The target was an ester cyclase from the PVC group of bacteria, possibly a single domain of it: MSEANKALVRRYYAEAMGDLSGIGQLVTNTFVDHHMPPDLPPGPEGVRRFFKDVLGGIFSGLKIEIEFMLAEGDKVDCHFVVTVKHIGDFGDIKARGNVIHLPAISTFRIENGKLAEAWEIYDKDSLLQQMRA

The starting binder was a nanobody, numbered here sequentially along its chain: QVQLQESGGGLVQPGGSLRLSCAASGDTSLIIIYGWYRQSPGKQRELVATITNGRGRNHVYSVKGRFTISRENAKNAWYLQMNSLKPEDTGVYYCHASDLFGRGSWGQGTQVTVSS

Predicted complex (target, then binder):
């Protein structure tokens, strides 16, 4: 149960680093990440648009390295490091090819063998500082 | 802080068209996602359309084919073109803008009434 839930999170991030063709098998149709922009549809379509259009428009070379996970009940906490290259303008911050390393923590709620909700925390000021460097 | 103001709402006959505009002011430097929502009587606010800009390209999503969202480059404004309007499209339309972190601002809303 806990290992199956952790495996879902691993596959989610593997899909995020890939083409997201399998994301519909991993998230519910009502899936929401509370720290993604709310102007995205729920479920697999929102996840695809976030990674492909939003993040893919600003960053390239997405690498997600999971440090460890903790699981209890229907929740998984995931500690990971994101590495990306800044290649597209972010508002008025011009891309200069900086490589960004950003530690992050996510929490997922699992429902009926799929990811149903997510929360994330990371140092947003650090991200912006690295983009402006 | 970002301040948003809608305009272009009003009364229109079934089959007609309206173009809504949203103007943004304040600190717009980190906005990357621009949206339109509506709230019909007795219902919750729902997403109508979004537009995101990445690598000089706009990526568009619209819930209905009769509605088209657009944004002009280098402007703090985006638009919702609504064609072939039906009475069920009646409601208050809100613009919304957000940054990568999900932090966003709402407009005050503009009334659209499609009367039969």
């Amino acid at each position: 149960m806990s290992e199956a839930n952790k495996a879902l999170v691993r596959r989610y991030y593997a899909e995020a680093m890939g083409d997201l063709s399998g994301i519909g098998q991993l998230v519910t149709n009502t899936f929401v990440d509370h720290h993604m922009p709310p102007d995205l549809p729920p479920g697999p379509e929102g996840v695809r648009r976030f990674f492909k259009d939003v993040l893919g428009g600003i960053f390239s070379g997405l690498k997600i390295e999971i440090e460890f996970m903790l699981a209890e009940g229907d929740k998984v906490d995931c500690h990971f490091v994101v590495t990306v290259k800044h290649i597209g303008d972010f508002g008025d911050i011009k891309a200069r090819g900086n490589v960004i390393h950003l530690p992050a923590i996510s929490t997922f709620r699992i429902e009926n063998g799929k990811l149903a909700e997510a929360w994330e925390i990371y140092d947003k000021d650090s991200l912006l500082q690295q983009m402006r460097a | 802080q970002v301040q948003l103001q809608e305009s272009g709402g009003g009364l229109v006959q079934p089959g007609g068209s309206l173009r809504l505009s949203c103007a943004a002011s304040g600190d717009t430097s980190l906005i990357i996602i621009y949206g339109w929502y509506r709230q019909s009587p007795g219902k919750q606010r729902e997403l109508v359309a979004t537009i995101t800009n990445g690598r000089g390209r706009n990526h568009v999503y619209s819930v209905k084919g009769r509605f088209t969202i657009s944004r002009e480059n280098a402007k703090n404004a985006w638009y919702l073109q609504m064609n072939s309007l039906k009475p069920e499209d009646t409601g208050v339309y809100y613009c919304h803008a957000s940054d990568l972190f999900g932090r966003g601002s709402w407009g005050q809303g503009t009334q659209v009434t499609v009367s039969s």

The site combined a target loop running from P37 to P41, a helical stretch including R49, D53 and V54, and a largely hydrophobic patch around F90, Y122 and L128. All structures and binding effects were computational predictions, not experimental measurements.

Round 1 tested I33→W in CDR1, where the isoleucine lay against target P37, D39 and V54. The variant was predicted to bind far worse than the starting design. No reliable complex emerged, probably because the indole was too bulky for that space.

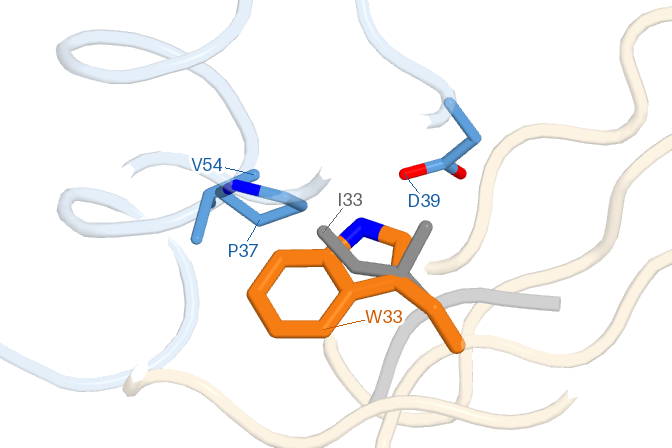
I33→W near target P37, D39 and V54, with the old side chain gray, the new one orange and target residues blue. Dashes in these pictures mark polar contacts in a single prediction; the text goes by what most predictions agree on, which may be fewer bonds.

In round 2, N58→W replaced a CDR2 residue with no consistent target contact. Computed binding went up, and the variant became the current lead. The tryptophan rested on target P41, E45 and R49, and binder T50 gained a hydrogen bond to R49, while binder R55 and H59 lost contacts. A broad ring likely suited the proline and the aliphatic stems of the charged side chains.

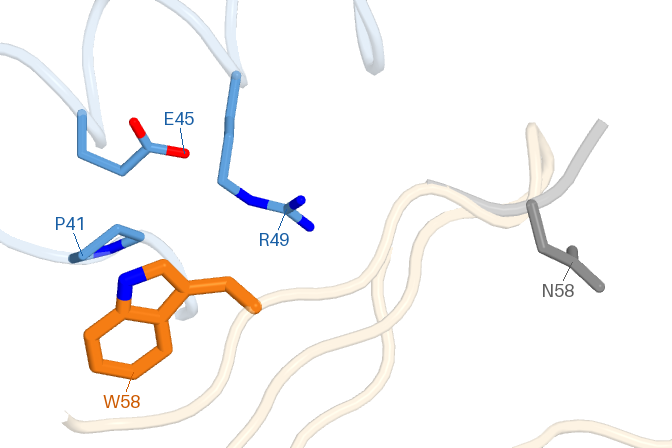
N58→W with target P41, E45 and R49, the old binder superposed on the new pose.

Round 3 paired I32→K in CDR1 with S98→D in CDR3. The isoleucine had touched target F90, and the serine had hydrogen-bonded to target D39. The pair came out far behind in the prediction, with no dependable pose. A charge beside F90 or a carboxylate facing D39 could each have been responsible.

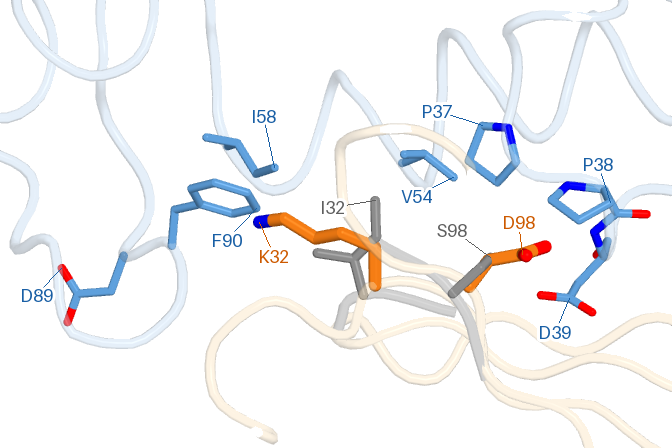
S98→D and I32→K near target D39 and F90, overlaid on the earlier design's pose.

Round 4 combined S98→A with F101→I, both in CDR3. Besides the serine's bond to target D39, this involved the phenylalanine's contacts with target Y122, K124, L127 and L128. Predicted binding fell sharply. Alanine only grazed P38 and D39, and isoleucine kept Y122 alone. Both the missing hydrogen bond and the reduced hydrophobic coverage plausibly contributed.

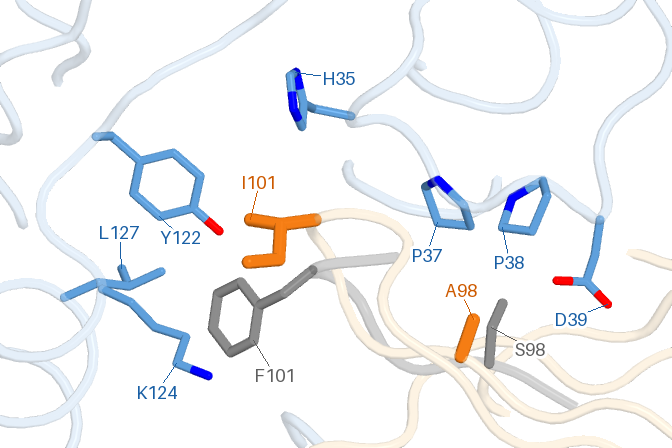
F101→I and S98→A with target residues including D39, Y122, K124 and L127.

In round 5, S98→I alone changed that hydrogen-bond partner of target D39. It was predicted to be strongly deleterious, and the binder found no settled position. A branched hydrocarbon probably crowded the aspartate while offering it no donor.

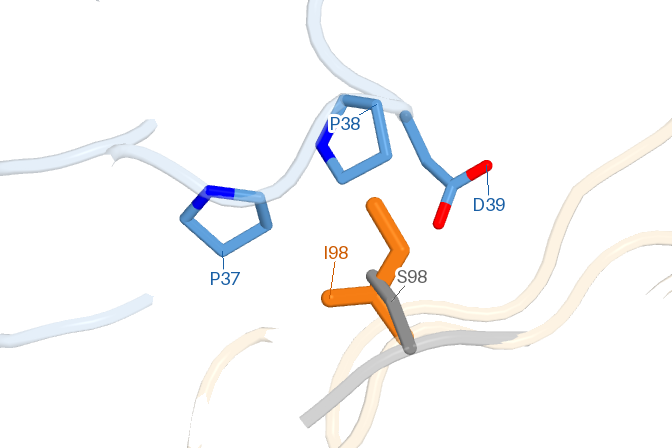
S98→I near target P37, P38 and D39, overlaid on the earlier design's pose.

Round 6 introduced G102→R in CDR3, where glycine had only brushed target M36, P37 and P38. The substitution was predicted to be neutral and was not kept. Arginine hydrogen-bonded to the backbone of target H34 and M36 and also lay against H35 and P38. The cost of ordering and desolvating a long side chain may have cancelled these gains.

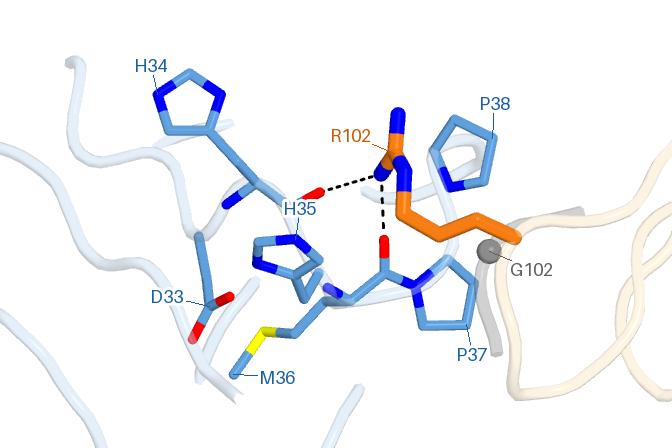
G102→R beside target residues D33 through P38.

Round 7 made L30→R in CDR1 and G56→S in CDR2. The leucine had contacted target F90, and the glycine backbone had hydrogen-bonded to target R49. Together they were predicted to improve binding, and both entered the current lead. Arginine kept the F90 contact and formed a salt bridge with target D92, despite the like charge of target R132 nearby. Serine hydrogen-bonded to R49 and D53, while binder T50 lost its bond to R49. Either new polar pairing could have helped.

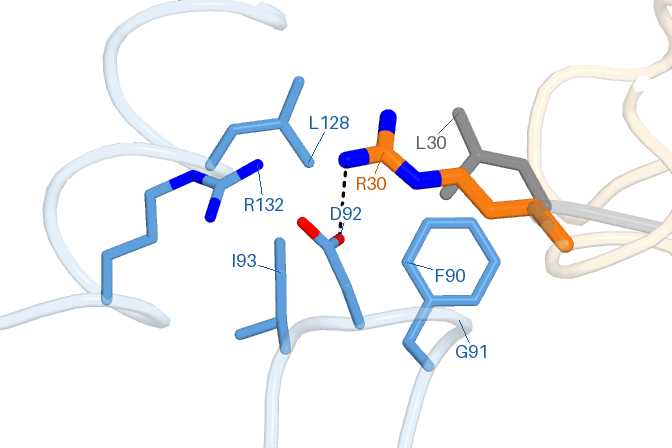
L30→R among target F90, G91, D92, I93, L128 and R132.

In round 8, G35→L in CDR1 accompanied F101→P. The glycine had lightly touched target D39, while the phenylalanine spanned target F90, Y122, K124, L127 and L128. This variant was predicted to bind much worse and gave no credible complex. Leucine might have crowded D39, and proline both removed the aromatic surface and constrained CDR3.

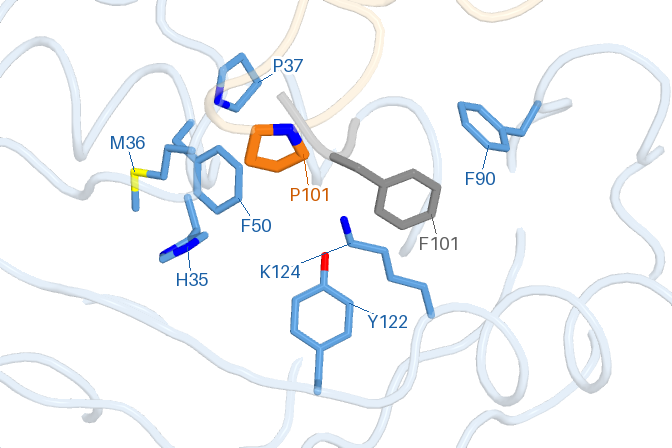
F101→P near target F90, Y122 and K124, overlaid on the earlier design's pose.

Round 9 tried G102→E at the glycine that skimmed target M36 through P38. Computed binding went down. Glutamate formed a salt bridge with target K124, but binder L100 lost contact with target I58. The contacts did not clearly explain the result, although an acid may have been less welcome than arginine near the loop carrying target D39.

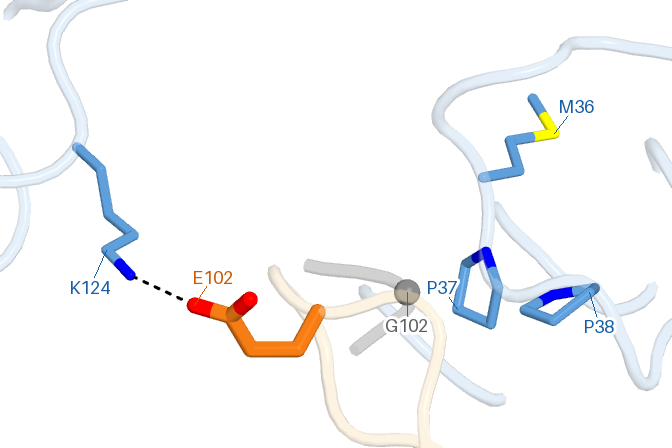
G102→E with target M36, P37, P38 and K124.

Round 10 brought together I33→L and, in CDR3, L100→K. The isoleucine had sat against target P37, D39 and L40, and the leucine against target I58, F59 and F90. The prediction put the pair far behind, without a trustworthy pose. Placing a charge in that hydrophobic cluster was a likely cause, though the altered branching at binder position 33 could also have mattered.

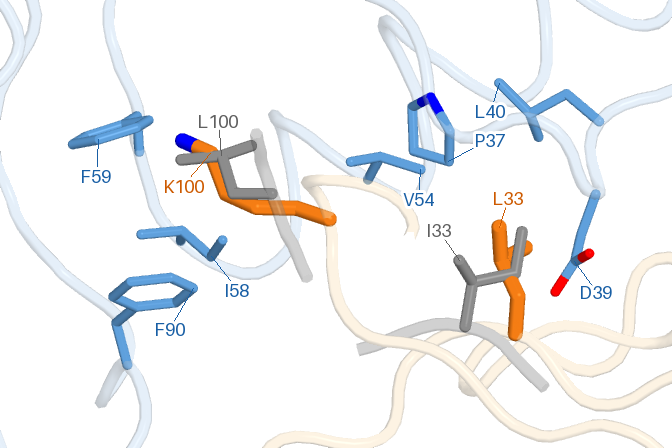
L100→K and I33→L with target residues including D39, L40, I58, F59 and F90.

Round 11 combined R57→K in CDR2 with S98→N and L100→Q. The arginine's backbone had hydrogen-bonded to target R49, the serine had bonded to D39, and the leucine had contacted I58, F59 and F90. The set was predicted to impair binding severely, and no convincing pose was found. Asparagine may have been too large beside D39, or glutamine too polar for its neighbours, but the effects could not be separated.

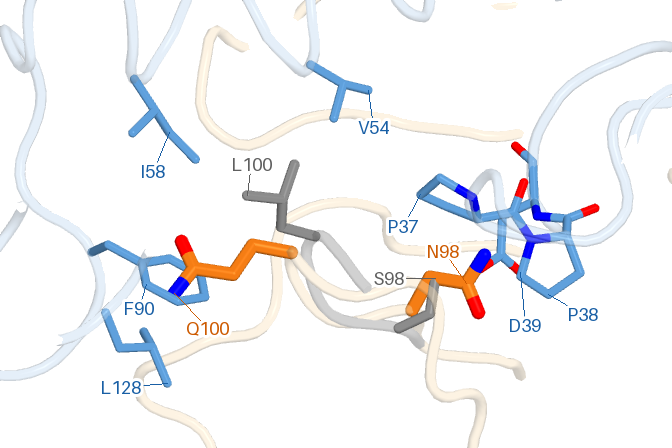
L100→Q and S98→N near target D39, I58 and F90, overlaid on the earlier design's pose.

In round 12, I32→L was joined by the reversion S56→G. The isoleucine had touched target V54 and I58, and the serine had hydrogen-bonded to target R49 and D53. Computed binding was essentially unchanged, so the current lead stayed. Leucine retained I58, glycine bonded to D53 through its backbone, and binder T52 gained a bond to D53. These replacements suggested that the serine hydroxyl was dispensable, at least alongside L32.

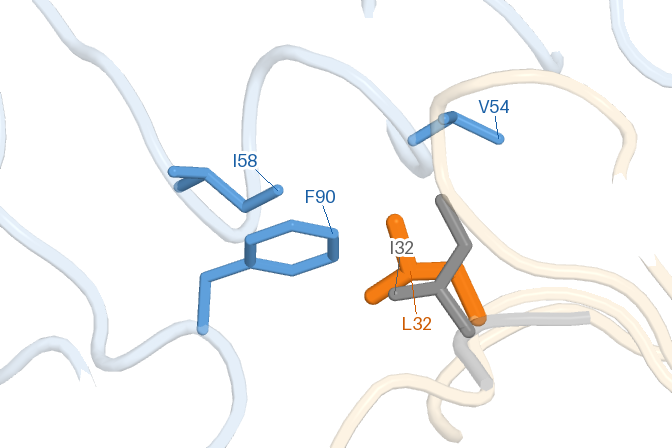
I32→L with target V54, I58 and F90.

Round 13 tested G35→L by itself, at the glycine just touching target D39. It was predicted to be highly deleterious, leaving no reliable binding mode. The glycine's value probably lay in the room it left for the aspartate. This substitution alone could therefore account for round 8, leaving the effect of F101→P unresolved.

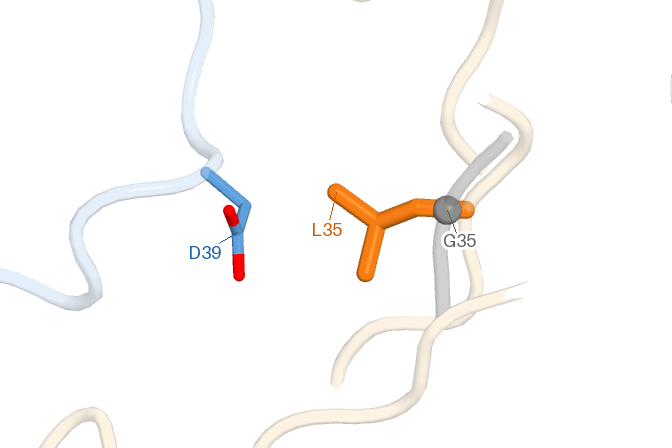
G35→L beside target D39.

Round 14 applied S98→H to the serine bonded to target D39. Computed binding dropped steeply, and the pose became uncertain. Histidine can donate a hydrogen bond, so its ring was probably too large or wrongly oriented. All the variants at this position were consistent with a need for a small, well-placed donor.

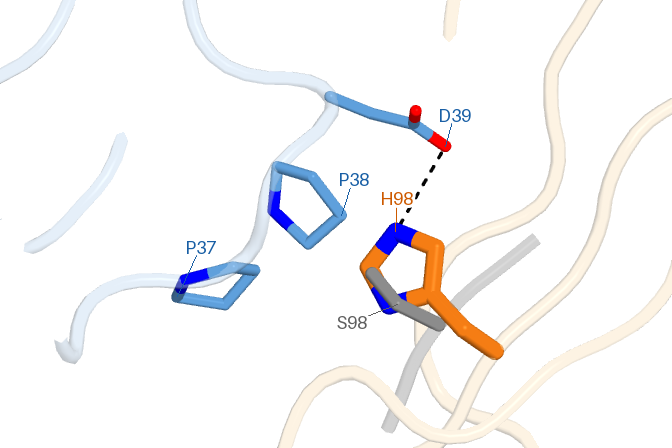
S98→H near target P37, P38 and D39.

Round 15 made Y34→M in CDR1, T52→I in CDR2 and R103→Q in CDR3. The threonine had lain against target D53, while the other two had no persistent target contact. The variant came out ahead in the prediction and became the current lead. Isoleucine spread across target R49, D53 and V54, methionine made no stable contact, and glutamine just reached target K124. Binder T50 and N53 gained hydrogen bonds to the backbone of target D39 and D53, respectively. Fuller packing by I52 was the most visible explanation, but it was not tested alone.

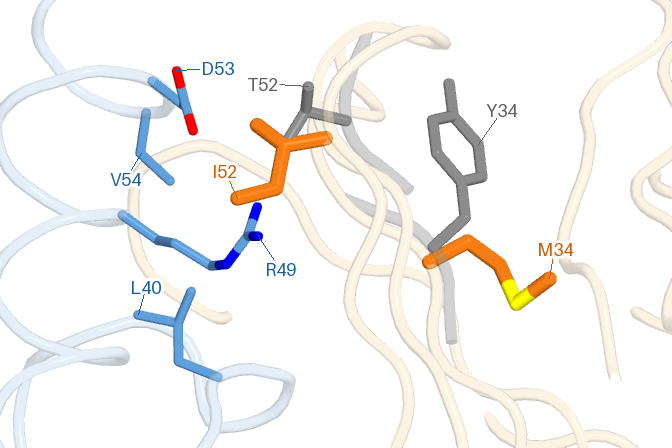
T52→I and Y34→M with target L40, R49, D53 and V54.

That variant was the best overall, carrying L30→R, Y34→M, T52→I, G56→S, N58→W and R103→Q. It had a confidently modelled interface and was predicted to bind far better than the starting design: QVQLQESGGGLVQPGGSLRLSCAASGDTSRIIIMGWYRQSPGKQRELVATIINGRSRWHVYSVKGRFTISRENAKNAWYLQMNSLKPEDTGVYYCHASDLFGQGSWGQGTQVTVSS

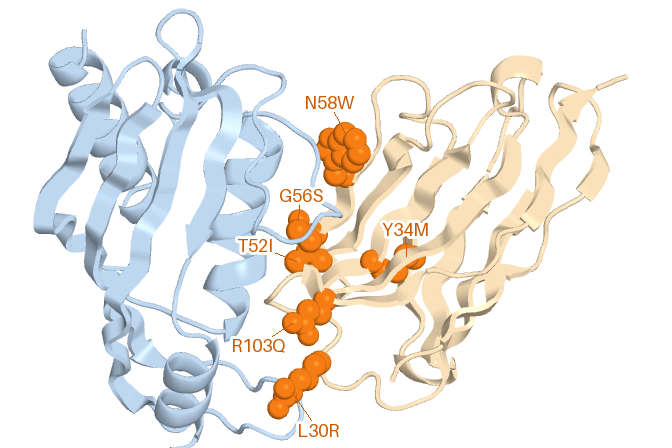
The final complex, with the target pale blue, the binder pale orange and side chains differing from the start as orange spheres.

The predictions favored a close-fitting polar pocket for target D39, with hydrogen bonds from binder Y37, T50, H96 and S98, isoleucine alongside at position 33 and room left by G35. They also favored hydrophobic coverage of target I58, F90 and the Y122 to L128 patch by binder I32, L100 and F101, although the evidence there came from combined substitutions. Gains came with a large aromatic at binder position 58 over target P41, E45 and R49 and, less certainly, with isoleucine at 52 against the helix and arginine at 30 reaching target D92.

The predictions argued against added bulk at binder positions 33 and 35, any tested replacement of S98, and glutamate at 102. More tentatively, they disfavored lysine at 32, polar residues at 100 and loss of the ring at 101. Extra hydrogen bonds or salt bridges were not sufficient in themselves, and the favored designs added contact surface while leaving the snug fit around target D39 intact.